# Editing a nanobody against Immunity protein 68

The target was Immunity protein 68 from Bacteroidales: MELYIKKWWGNYIGGCDDSLLLLDYFGNQEQYNLELSKILSDIHLNVLLKEDSVNGGDVYFCIDESYEPHFDMAIDVVIDLSAILLESIKNGEVNIEELDPNSEYSNFFSISTSKDDAMLLLSGLNKFINAPQEYELADFMDENELKELVDACKEMSSILTDCISQM

The starting nanobody, numbered sequentially like the target, was: QVQLQESGGGLVQAGGSLRLSCAASGYLFRFYGMGWYRQAPGKEREFVAAISRRGDTDYADSVKGRFTISRDNAKNTVYLQMNSLKPEDTAVYYCAALGSSLTDYYYWGQGTQVTVSS

Computed backbone of the complex, before any changes:
Amino acid sequence: MELYIKKWWGNYIGGCDDSLLLLDYFGNQEQYNLELSKILSDIHLNVLLKEDSVNGGDVYFCIDESYEPHFDMAIDVVIDLSAILLESIKNGEVNIEELDPNSEYSNFFSISTSKDDAMLLLSGLNKFINAPQEYELADFMDENELKELVDACKEMSSILTDCISQM
Amino acid sequence: QVQLQESGGGLVQAGGSLRLSCAASGYLFRFYGMGWYRQAPGKEREFVAAISRRGDTDYADSVKGRFTISRDNAKNTVYLQMNSLKPEDTAVYYCAALGSSLTDYYYWGQGTQVTVSS
């Protein structure tokens, strides 16, 4: 099944090293059905979203090996996870190979969520949309690039809002 | 697709200096950490230096204080300044774009030879 998010994914969404780390997280999940609450907790994004602290800085999570990867920017993860949630809602499941054809992972997964958890993630996306220049991510993009990213995020946010309202 | 092309290798006397460059093609270079690795004949490839997207650096102990990694995002280029070169630094040097973990390097260059004569 072709990605629902194909028009956005692989450019400024899903197109950074934080995106690959997020796919590595999903590729290492043993279960097909994943709860959004658990995803947010595992990658420590739930606390940052509640504290409104996603505009920059490192987000660490622990893998059981002797290395400690981290996301460079929490907002990369908010944006990418919002897209992945939308894919799961629209297509019923997510295929890692479609998100990254070079991936060593071939698993599929589906994301289940409460309305509250989906709204928490969406709130992080909307805060970026409303004030993108306040995020460290904007320091790496010119005005046209940032506008393109924000416009894509607005489209996703509108669709996600509709999806969540019907839950 | 990101493509990486190293340059600046060559023959240098011990104690000398070289500067390696790695030119990246692809509009998303600014969104990846970059690294340098090296492989001497008959040895395993080893880490030399890394620089995060945000500019944080890390070095192998064997090169600390002698090598400096830097990046120029406007030119889509990462550099390795190598000073006080030793014969033990002789290797093929590879540029890499860092992936999701230190074990998953996503893009690699073709390599450039550095030879340090005594």

All structures and binding effects described here were computed, and none were measured.

## Design 1: Leu98Pro + Tyr106Phe

In the binder's CDR3, Leu98 grazed target Asp17, while Tyr106 lay against target Leu20 and hydrogen-bonded to target Asp100 and Asn102. With Leu98Pro + Tyr106Phe, the nanobody was predicted to bind more tightly than the starting design, and it became the baseline.

Pro98 lightly touched target Asp17 and Leu20, and Phe106 made no lasting contact. The pose shifted: binder Tyr32 gained contacts with target Gly15 and Leu20, while binder Tyr27 left target Asn11 and Tyr12. Proline may have favored a better loop shape, but neither edit was tested alone.

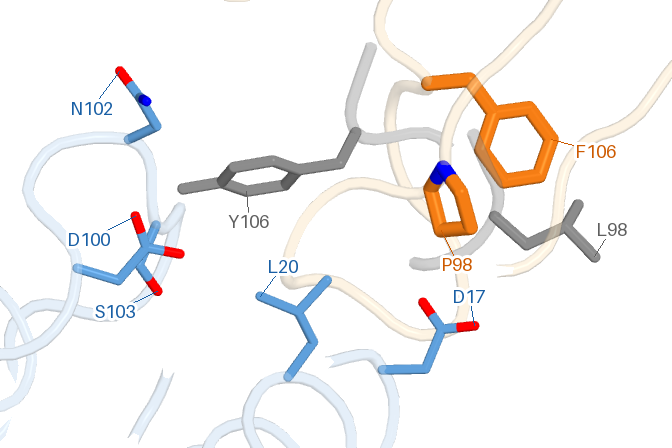
Leu98Pro + Tyr106Phe, with old side chains in gray, new ones in orange, and target Asp17, Leu20, Asp100, Asn102 and Ser103 in blue. Here and below, any dashes link polar atoms that lie close in one sampled model; a bond that most other predictions lack is treated as absent in the text.

## Design 2: Leu102Asn

Binder Leu102, in CDR3, rested against target Leu21 and Tyr67. Leu102Asn appeared to improve predicted binding and was carried forward.

The new asparagine hydrogen-bonded to target Glu104, and the pose shifted again. Binder Gly99 and Ser100 engaged the target's own Asn102, and binder Ser101 reached target Leu20. Trading a hydrophobic side chain for an amide probably helped CDR3 settle against this polar target loop.

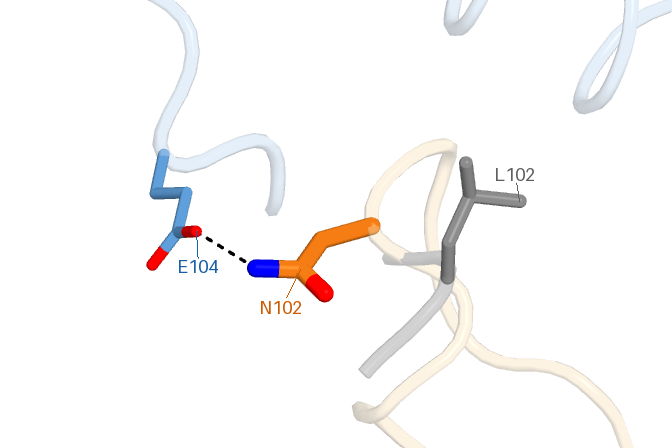
Leu102Asn and target Glu104, with the old binder overlaid on the new pose.

## Design 3: Arg53Tyr

Binder Arg53, in CDR2, formed salt bridges with target Asp18, Asp72 and Asp76 and leaned on Cys16 and Met73. The modeling suggested that Arg53Tyr greatly loosened binding relative to the baseline, so it was dropped.

No reliable pose emerged. A neutral ring probably could not replace a positive charge among clustered aspartates.

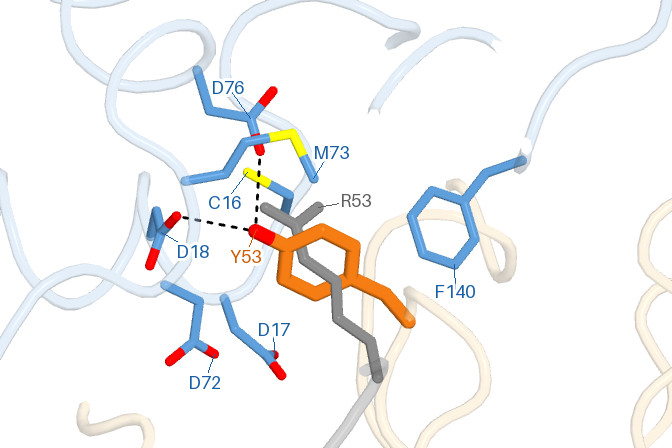
Arg53Tyr near target Cys16, Asp18, Asp72, Met73 and Asp76.

## Design 4: Gly99Ala

Binder Gly99, in CDR3, hydrogen-bonded through its backbone to target Asn102. For predicted binding, Gly99Ala was roughly neutral, and the baseline kept its glycine.

Alanine preserved the bond, which needs no particular side chain. Some contacts came and went elsewhere, but the added methyl group seemed merely tolerated.

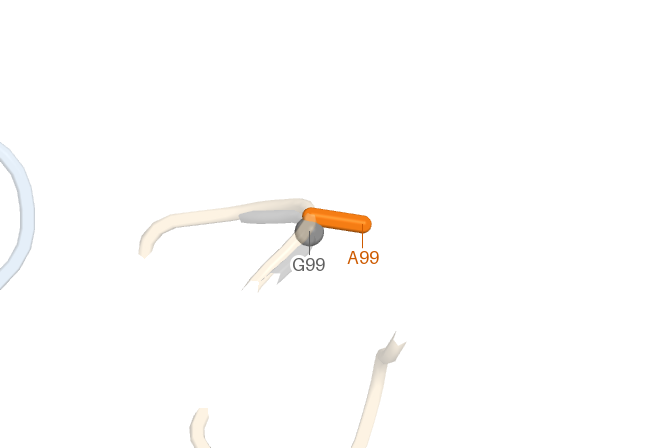
Gly99Ala, with no target residue near enough to draw.

## Design 5: Arg30Ile

Binder Arg30, in CDR1, made a salt bridge with target Glu145, lay against target Phe140 and hydrogen-bonded to its backbone. Arg30Ile was expected to lower affinity and was not kept.

Isoleucine only brushed those residues. It has neither a charge nor a side-chain hydrogen-bond donor, which likely explained the loss.

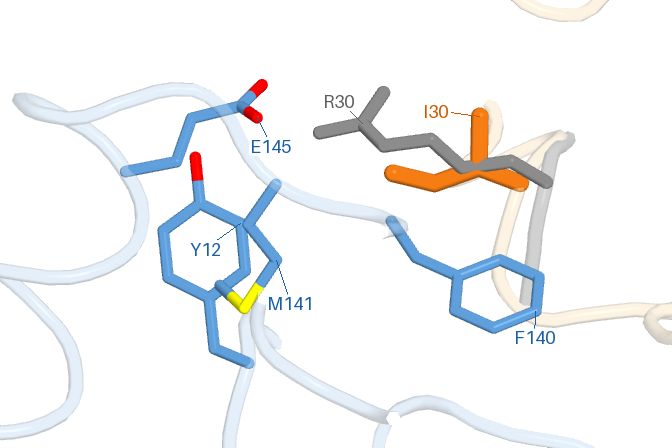
Arg30Ile near target Tyr12, Phe140, Met141 and Glu145.

## Design 6: Arg53Asn

The next edit was Arg53Asn, at the CDR2 arginine that paired with target Asp18, Asp72 and Asp76. The resulting nanobody was predicted to bind far more loosely than the baseline and was discarded.

As with tyrosine, the binder could not be placed with confidence. Both replacements can form hydrogen bonds, so the site seemed to need arginine's charge, and perhaps its reach.

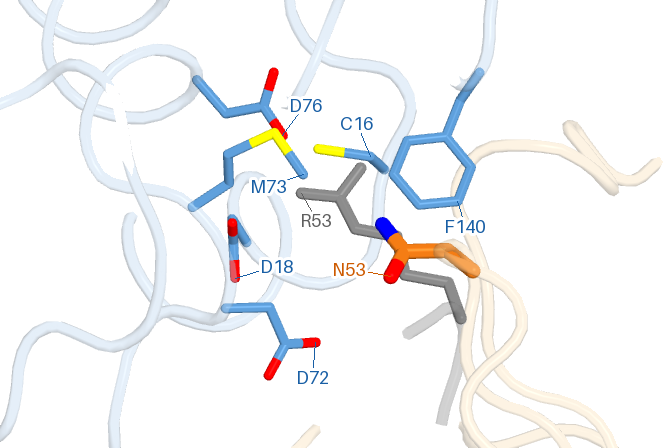
Arg53Asn near target Asp18, Asp72, Met73 and Asp76.

## Design 7: Leu28Gln

Binder Leu28, in CDR1, sat against target Tyr12. Leu28Gln appeared to strengthen predicted binding and joined the baseline.

Glutamine gave up that contact and hydrogen-bonded to target Asn11, suggesting that an amide suited this spot better. Binder Asn102 also gained contacts with target Tyr105 and the Glu104 backbone, so the benefit may not have been purely local.

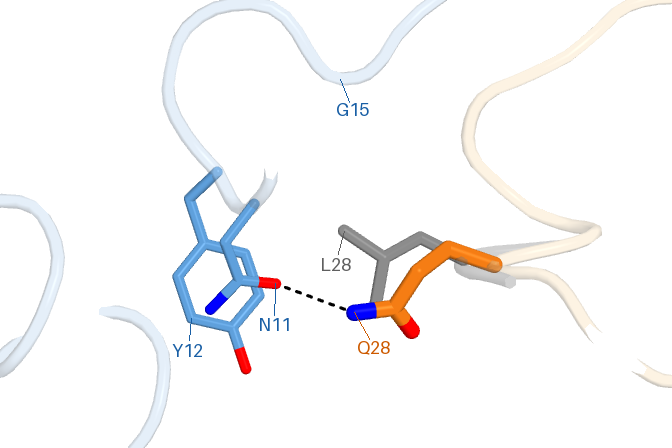
Leu28Gln beside target Asn11, Tyr12 and Gly15.

## Design 8: Arg30Val + Arg54Asn

Binder Arg30 held target Glu145 and the Phe140 backbone. Binder Arg54, in CDR2, formed salt bridges with target Asp58 and Glu136 and rested on Asp72 and Met73. The modeling indicated that Arg30Val + Arg54Asn loosened binding severely, and the baseline stood.

The pose was too uncertain to read. Removing positive charges that faced acidic residues was the likely cause. Design 5 had already pointed to the value of Arg30, but the share due to Arg54 could not be separated.

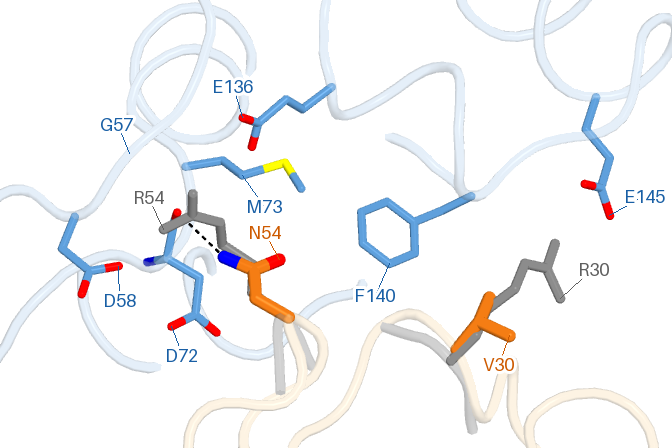
Arg30Val + Arg54Asn near target Asp58, Asp72, Met73, Glu136, Phe140 and Glu145.

## Design 9: Ser100Asp

Binder Ser100, in CDR3, nestled against target Asn102 and hydrogen-bonded to its backbone. For predicted binding, Ser100Asp was strongly detrimental and was set aside.

Aspartate only skimmed target Leu21. Binder Gly99 lost its hydrogen bond, and binder Ser101 left target Leu20 and Leu23. The larger side chain may not have fitted, and its negative charge may have been an added burden on this acidic surface.

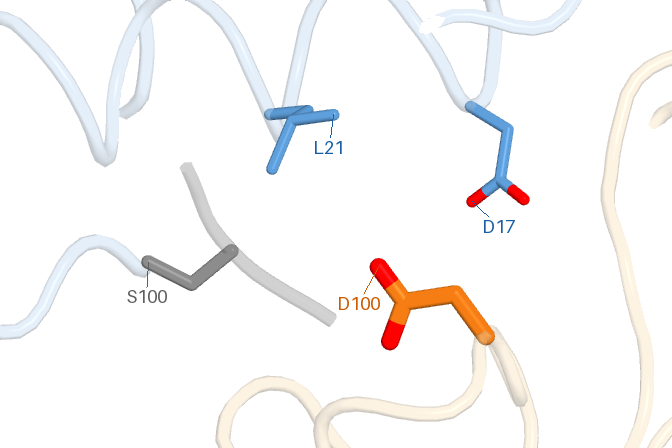
Ser100Asp with target Asp17 and Leu21, the old binder overlaid on the new pose.

## Design 10: Thr103Arg

Binder Thr103, in CDR3, had no persistent contact with the target. Thr103Arg was expected to raise affinity, and this design became the baseline.

Arginine reached target Asp24 while the other contacts held. No salt bridge was modeled, but a long, positive side chain plausibly suited the acidic surroundings.

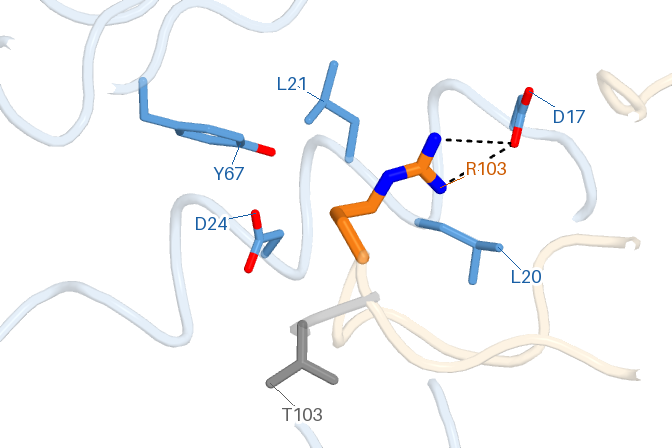
Thr103Arg near target Leu20, Leu21, Asp24 and Tyr67, the old binder overlaid on the new pose.

## Design 11: Ser100Asn

Ser100Asn changed the binder serine that lay against target Asn102. The result was a much looser predicted binder than the baseline and was not retained.

Asparagine found no stable partner. Binder Gly99 lost its bond to target Asn102, and binder Ser101 lost its hold on target Leu23 and its backbone bond to target Asp100. Since a neutral residue also disrupted the loop, size or shape seemed a better explanation than charge.

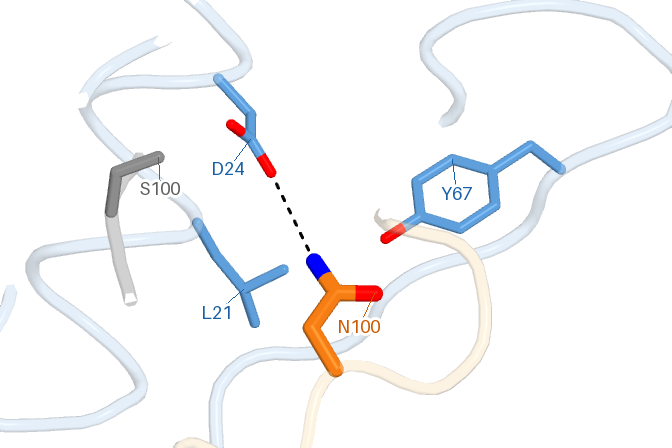
Ser100Asn with target Leu21, Asp24 and Tyr67, the old binder overlaid on the new pose.

## Design 12: Ser100Asn + Ser101Arg

Binder Ser100 touched target Asn102. Its neighbor Ser101 fitted against target Leu20, Leu23 and Tyr105 and hydrogen-bonded to target Asp100 and Ser103. Ser100Asn + Ser101Arg appeared to impair predicted binding badly, and both serines stayed.

Asn100 only brushed target Asp17 and Leu21, Arg101 made no lasting contact, and binder Asn102 let go of target Glu104. Ser100Asn had been damaging alone, so this showed only that the arginine did not rescue it.

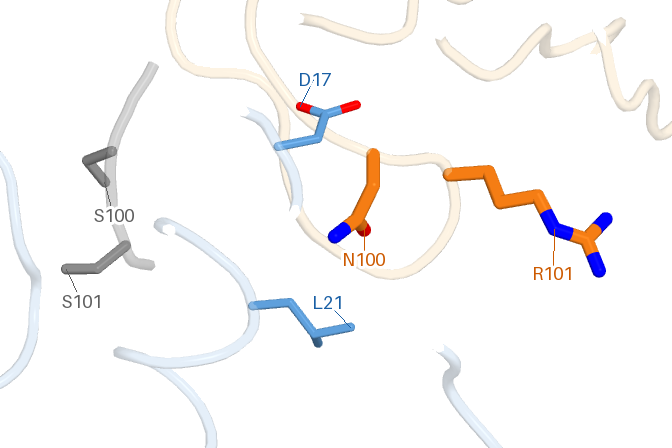
Ser100Asn + Ser101Arg with target Asp17 and Leu21, the old binder overlaid on the new pose.

## Design 13: Ser101Arg

Ser101Arg was then made alone, replacing the binder serine held among target Leu20, Leu23, Asp100, Ser103 and Tyr105. The modeled complex suggested far looser binding than the baseline's, and the edit was dropped.

Arginine merely grazed target Tyr67, and binder Gly99 and Ser100 lost target Asn102. The serine's niche was probably too small for arginine, however acidic the target was overall.

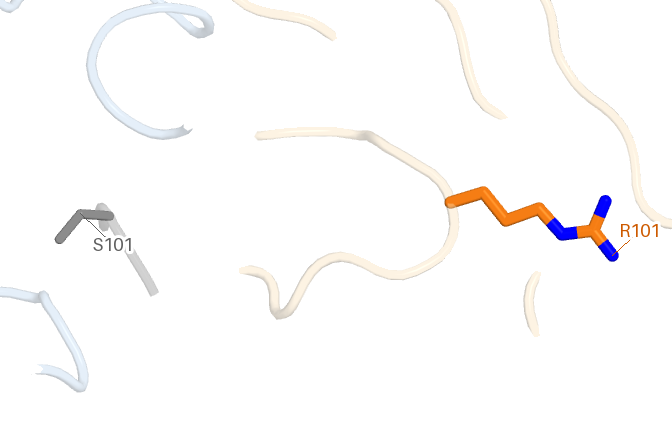
Ser101Arg, the old binder overlaid on the new pose, with no target residue near enough to draw.

## Design 14: Tyr107Arg

Binder Tyr107, at the end of CDR3, hydrogen-bonded to target Asn102. For predicted binding, Tyr107Arg was highly detrimental, leaving the baseline unchanged.

Arginine did not engage the target. Binder Gly99 and Ser100 also came away from target Asn102, and binder Ser101 from target Leu23. The tyrosine may have braced the loop as well as supplying its own bond.

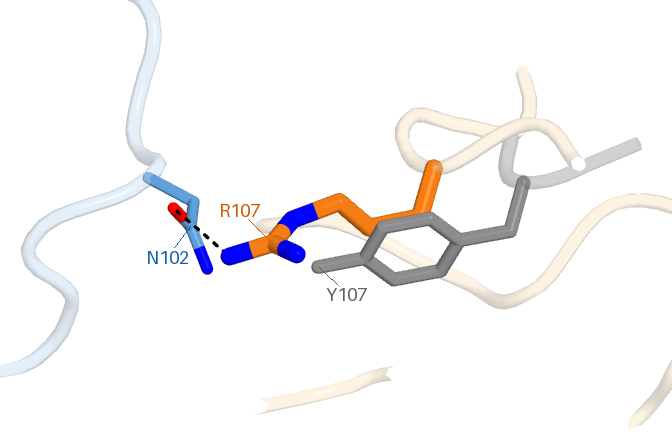
Tyr107Arg beside target Asn102.

## Design 15: Gly33Ala + Ser52Asp

Binder Gly33, in CDR1, made a backbone hydrogen bond to target Asp17, and binder Ser52, in CDR2, lightly touched target Asp72. Gly33Ala + Ser52Asp was expected to lower affinity sharply and was not adopted.

Ala33 kept the bond, while Asp52 had no steady partner. Binder Arg53 and Arg54 rearranged their contacts, and binder Gly99 lost its hydrogen bond. Repulsion between Asp52 and target Asp72, or crowding by the alanine, could have been responsible; the edits were not separated.

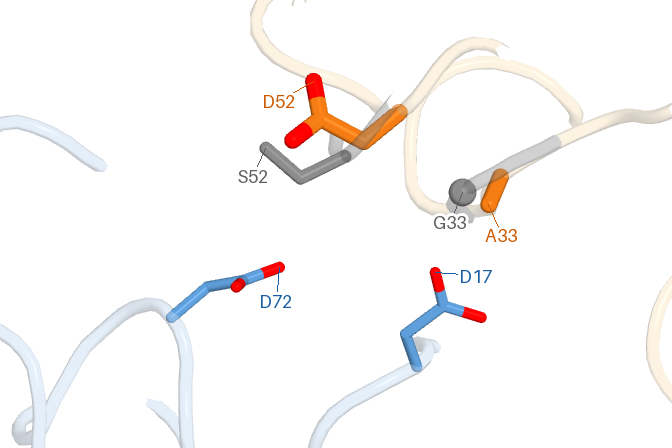
Gly33Ala + Ser52Asp near target Asp17 and Asp72.

## Design 16: Asn102Leu

Asn102Leu restored the original residue where binder Asn102 touched target Glu104 and Tyr105 and hydrogen-bonded to the Glu104 backbone. This nanobody was predicted to bind much more loosely than the baseline, so asparagine remained.

Leucine made only glancing contact with target Tyr67, and binder Gly99, Ser100 and Ser101 all lost contacts. Together with design 2, this suggested that the amide helped hold CDR3 against the target loop.

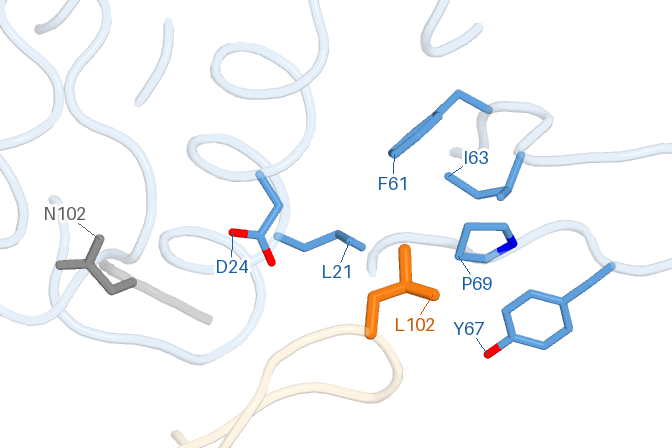
Asn102Leu near target Leu21, Asp24 and Tyr67, the old binder overlaid on the new pose.

## Design 17: Ser100Tyr

Ser100Tyr put an aromatic ring where binder Ser100 met target Asn102. It appeared to weaken predicted binding greatly and was discarded.

Tyrosine only skimmed target Asp17, His70 and Asp72, and binder Gly99 and Ser101 lost their backbone hydrogen bonds. Acidic, amide and aromatic replacements had all fared poorly, consistent with room for only a small side chain.

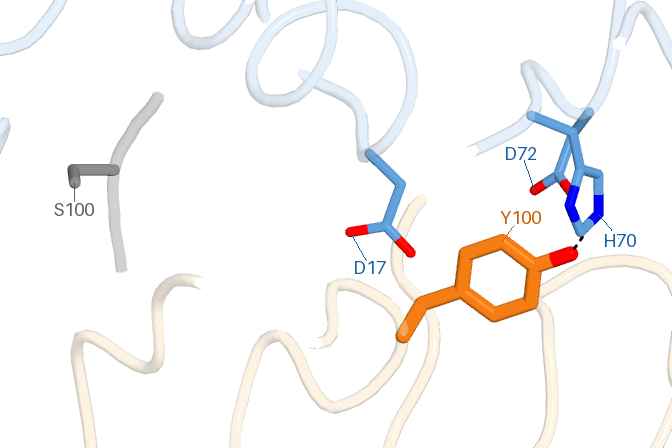
Ser100Tyr with target Asp17, His70 and Asp72, the old binder overlaid on the new pose.

## Design 18: Ser101Pro

Binder Ser101 lay against target Leu20, Leu23 and Tyr105 and hydrogen-bonded to target Asp100 and Ser103, partly through its backbone. The model suggested that Ser101Pro loosened binding greatly, and the baseline was kept.

Proline made no stable contact, and its neighbors lost bonds to target Asn102 and Glu104. It is compact but lacks both a hydroxyl and a backbone NH, so this site probably needed hydrogen bonding as well as small size.

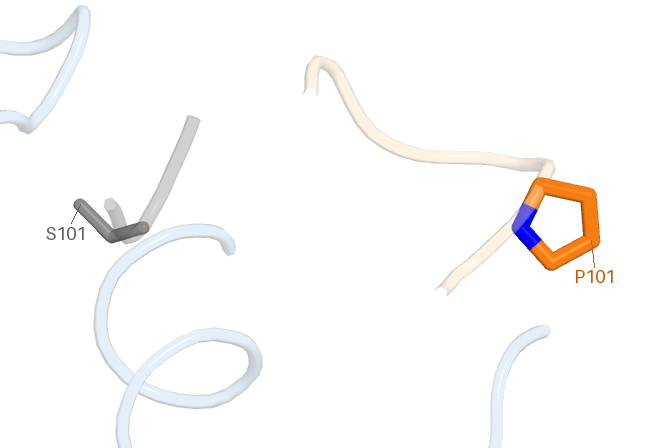
Ser101Pro, the old binder overlaid on the new pose, with no target residue near enough to draw.

## The final design

The best nanobody was design 10, carrying Leu28Gln + Leu98Pro + Leu102Asn + Thr103Arg + Tyr106Phe. It was predicted to bind far better than the starting design, with a confidently modeled interface.

Its sequence was: QVQLQESGGGLVQAGGSLRLSCAASGYQFRFYGMGWYRQAPGKEREFVAAISRRGDTDYADSVKGRFTISRDNAKNTVYLQMNSLKPEDTAVYYCAAPGSSNRDYFYWGQGTQVTVSS

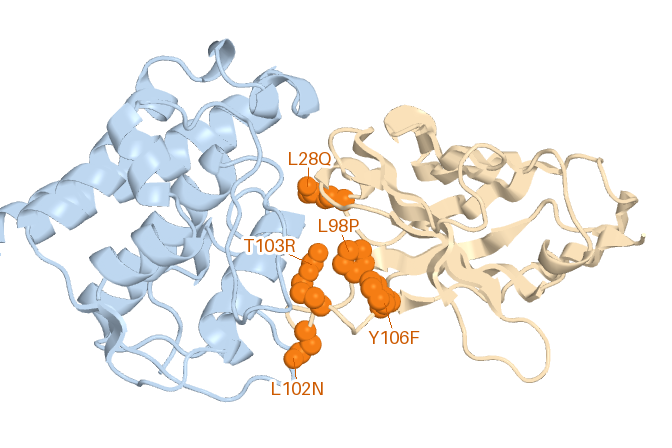
The final complex, with the target in pale blue, the binder in pale orange and side chains that differ from the start as orange spheres.

## What this target wants from a binder

The predictions favored arginines facing the target's acidic patches: Arg53 at target Asp18 and Asp76, and Arg30 at target Glu145. Arg54, at target Asp58 and Glu136, looked similar but was never changed alone. Arg103 was a useful addition beside target Asp24. In CDR1, Gln28 was favored for target Asn11, while Phe31 and Tyr32, never edited, covered target Tyr12, Gly15 through Asp17, Leu20 and Met141.

In CDR3, the predictions favored a close, polar fit to the target loop from Asp100 to Tyr105. That meant small serines at binder positions 100 and 101, asparagine at 102, tyrosine at 107, and glycine or alanine at 99. Pro98 and Phe106 were supported only as a pair.

The predictions argued against neutral residues in place of Arg30 or Arg53, larger side chains at 100, arginine or proline at 101, leucine at 102, and the pair Gly33Ala + Ser52Asp. Positive charge was not favored everywhere: arginine helped at a position with no steady contact, but was costly at 101 and 107, where it replaced residues already hydrogen-bonded to the target.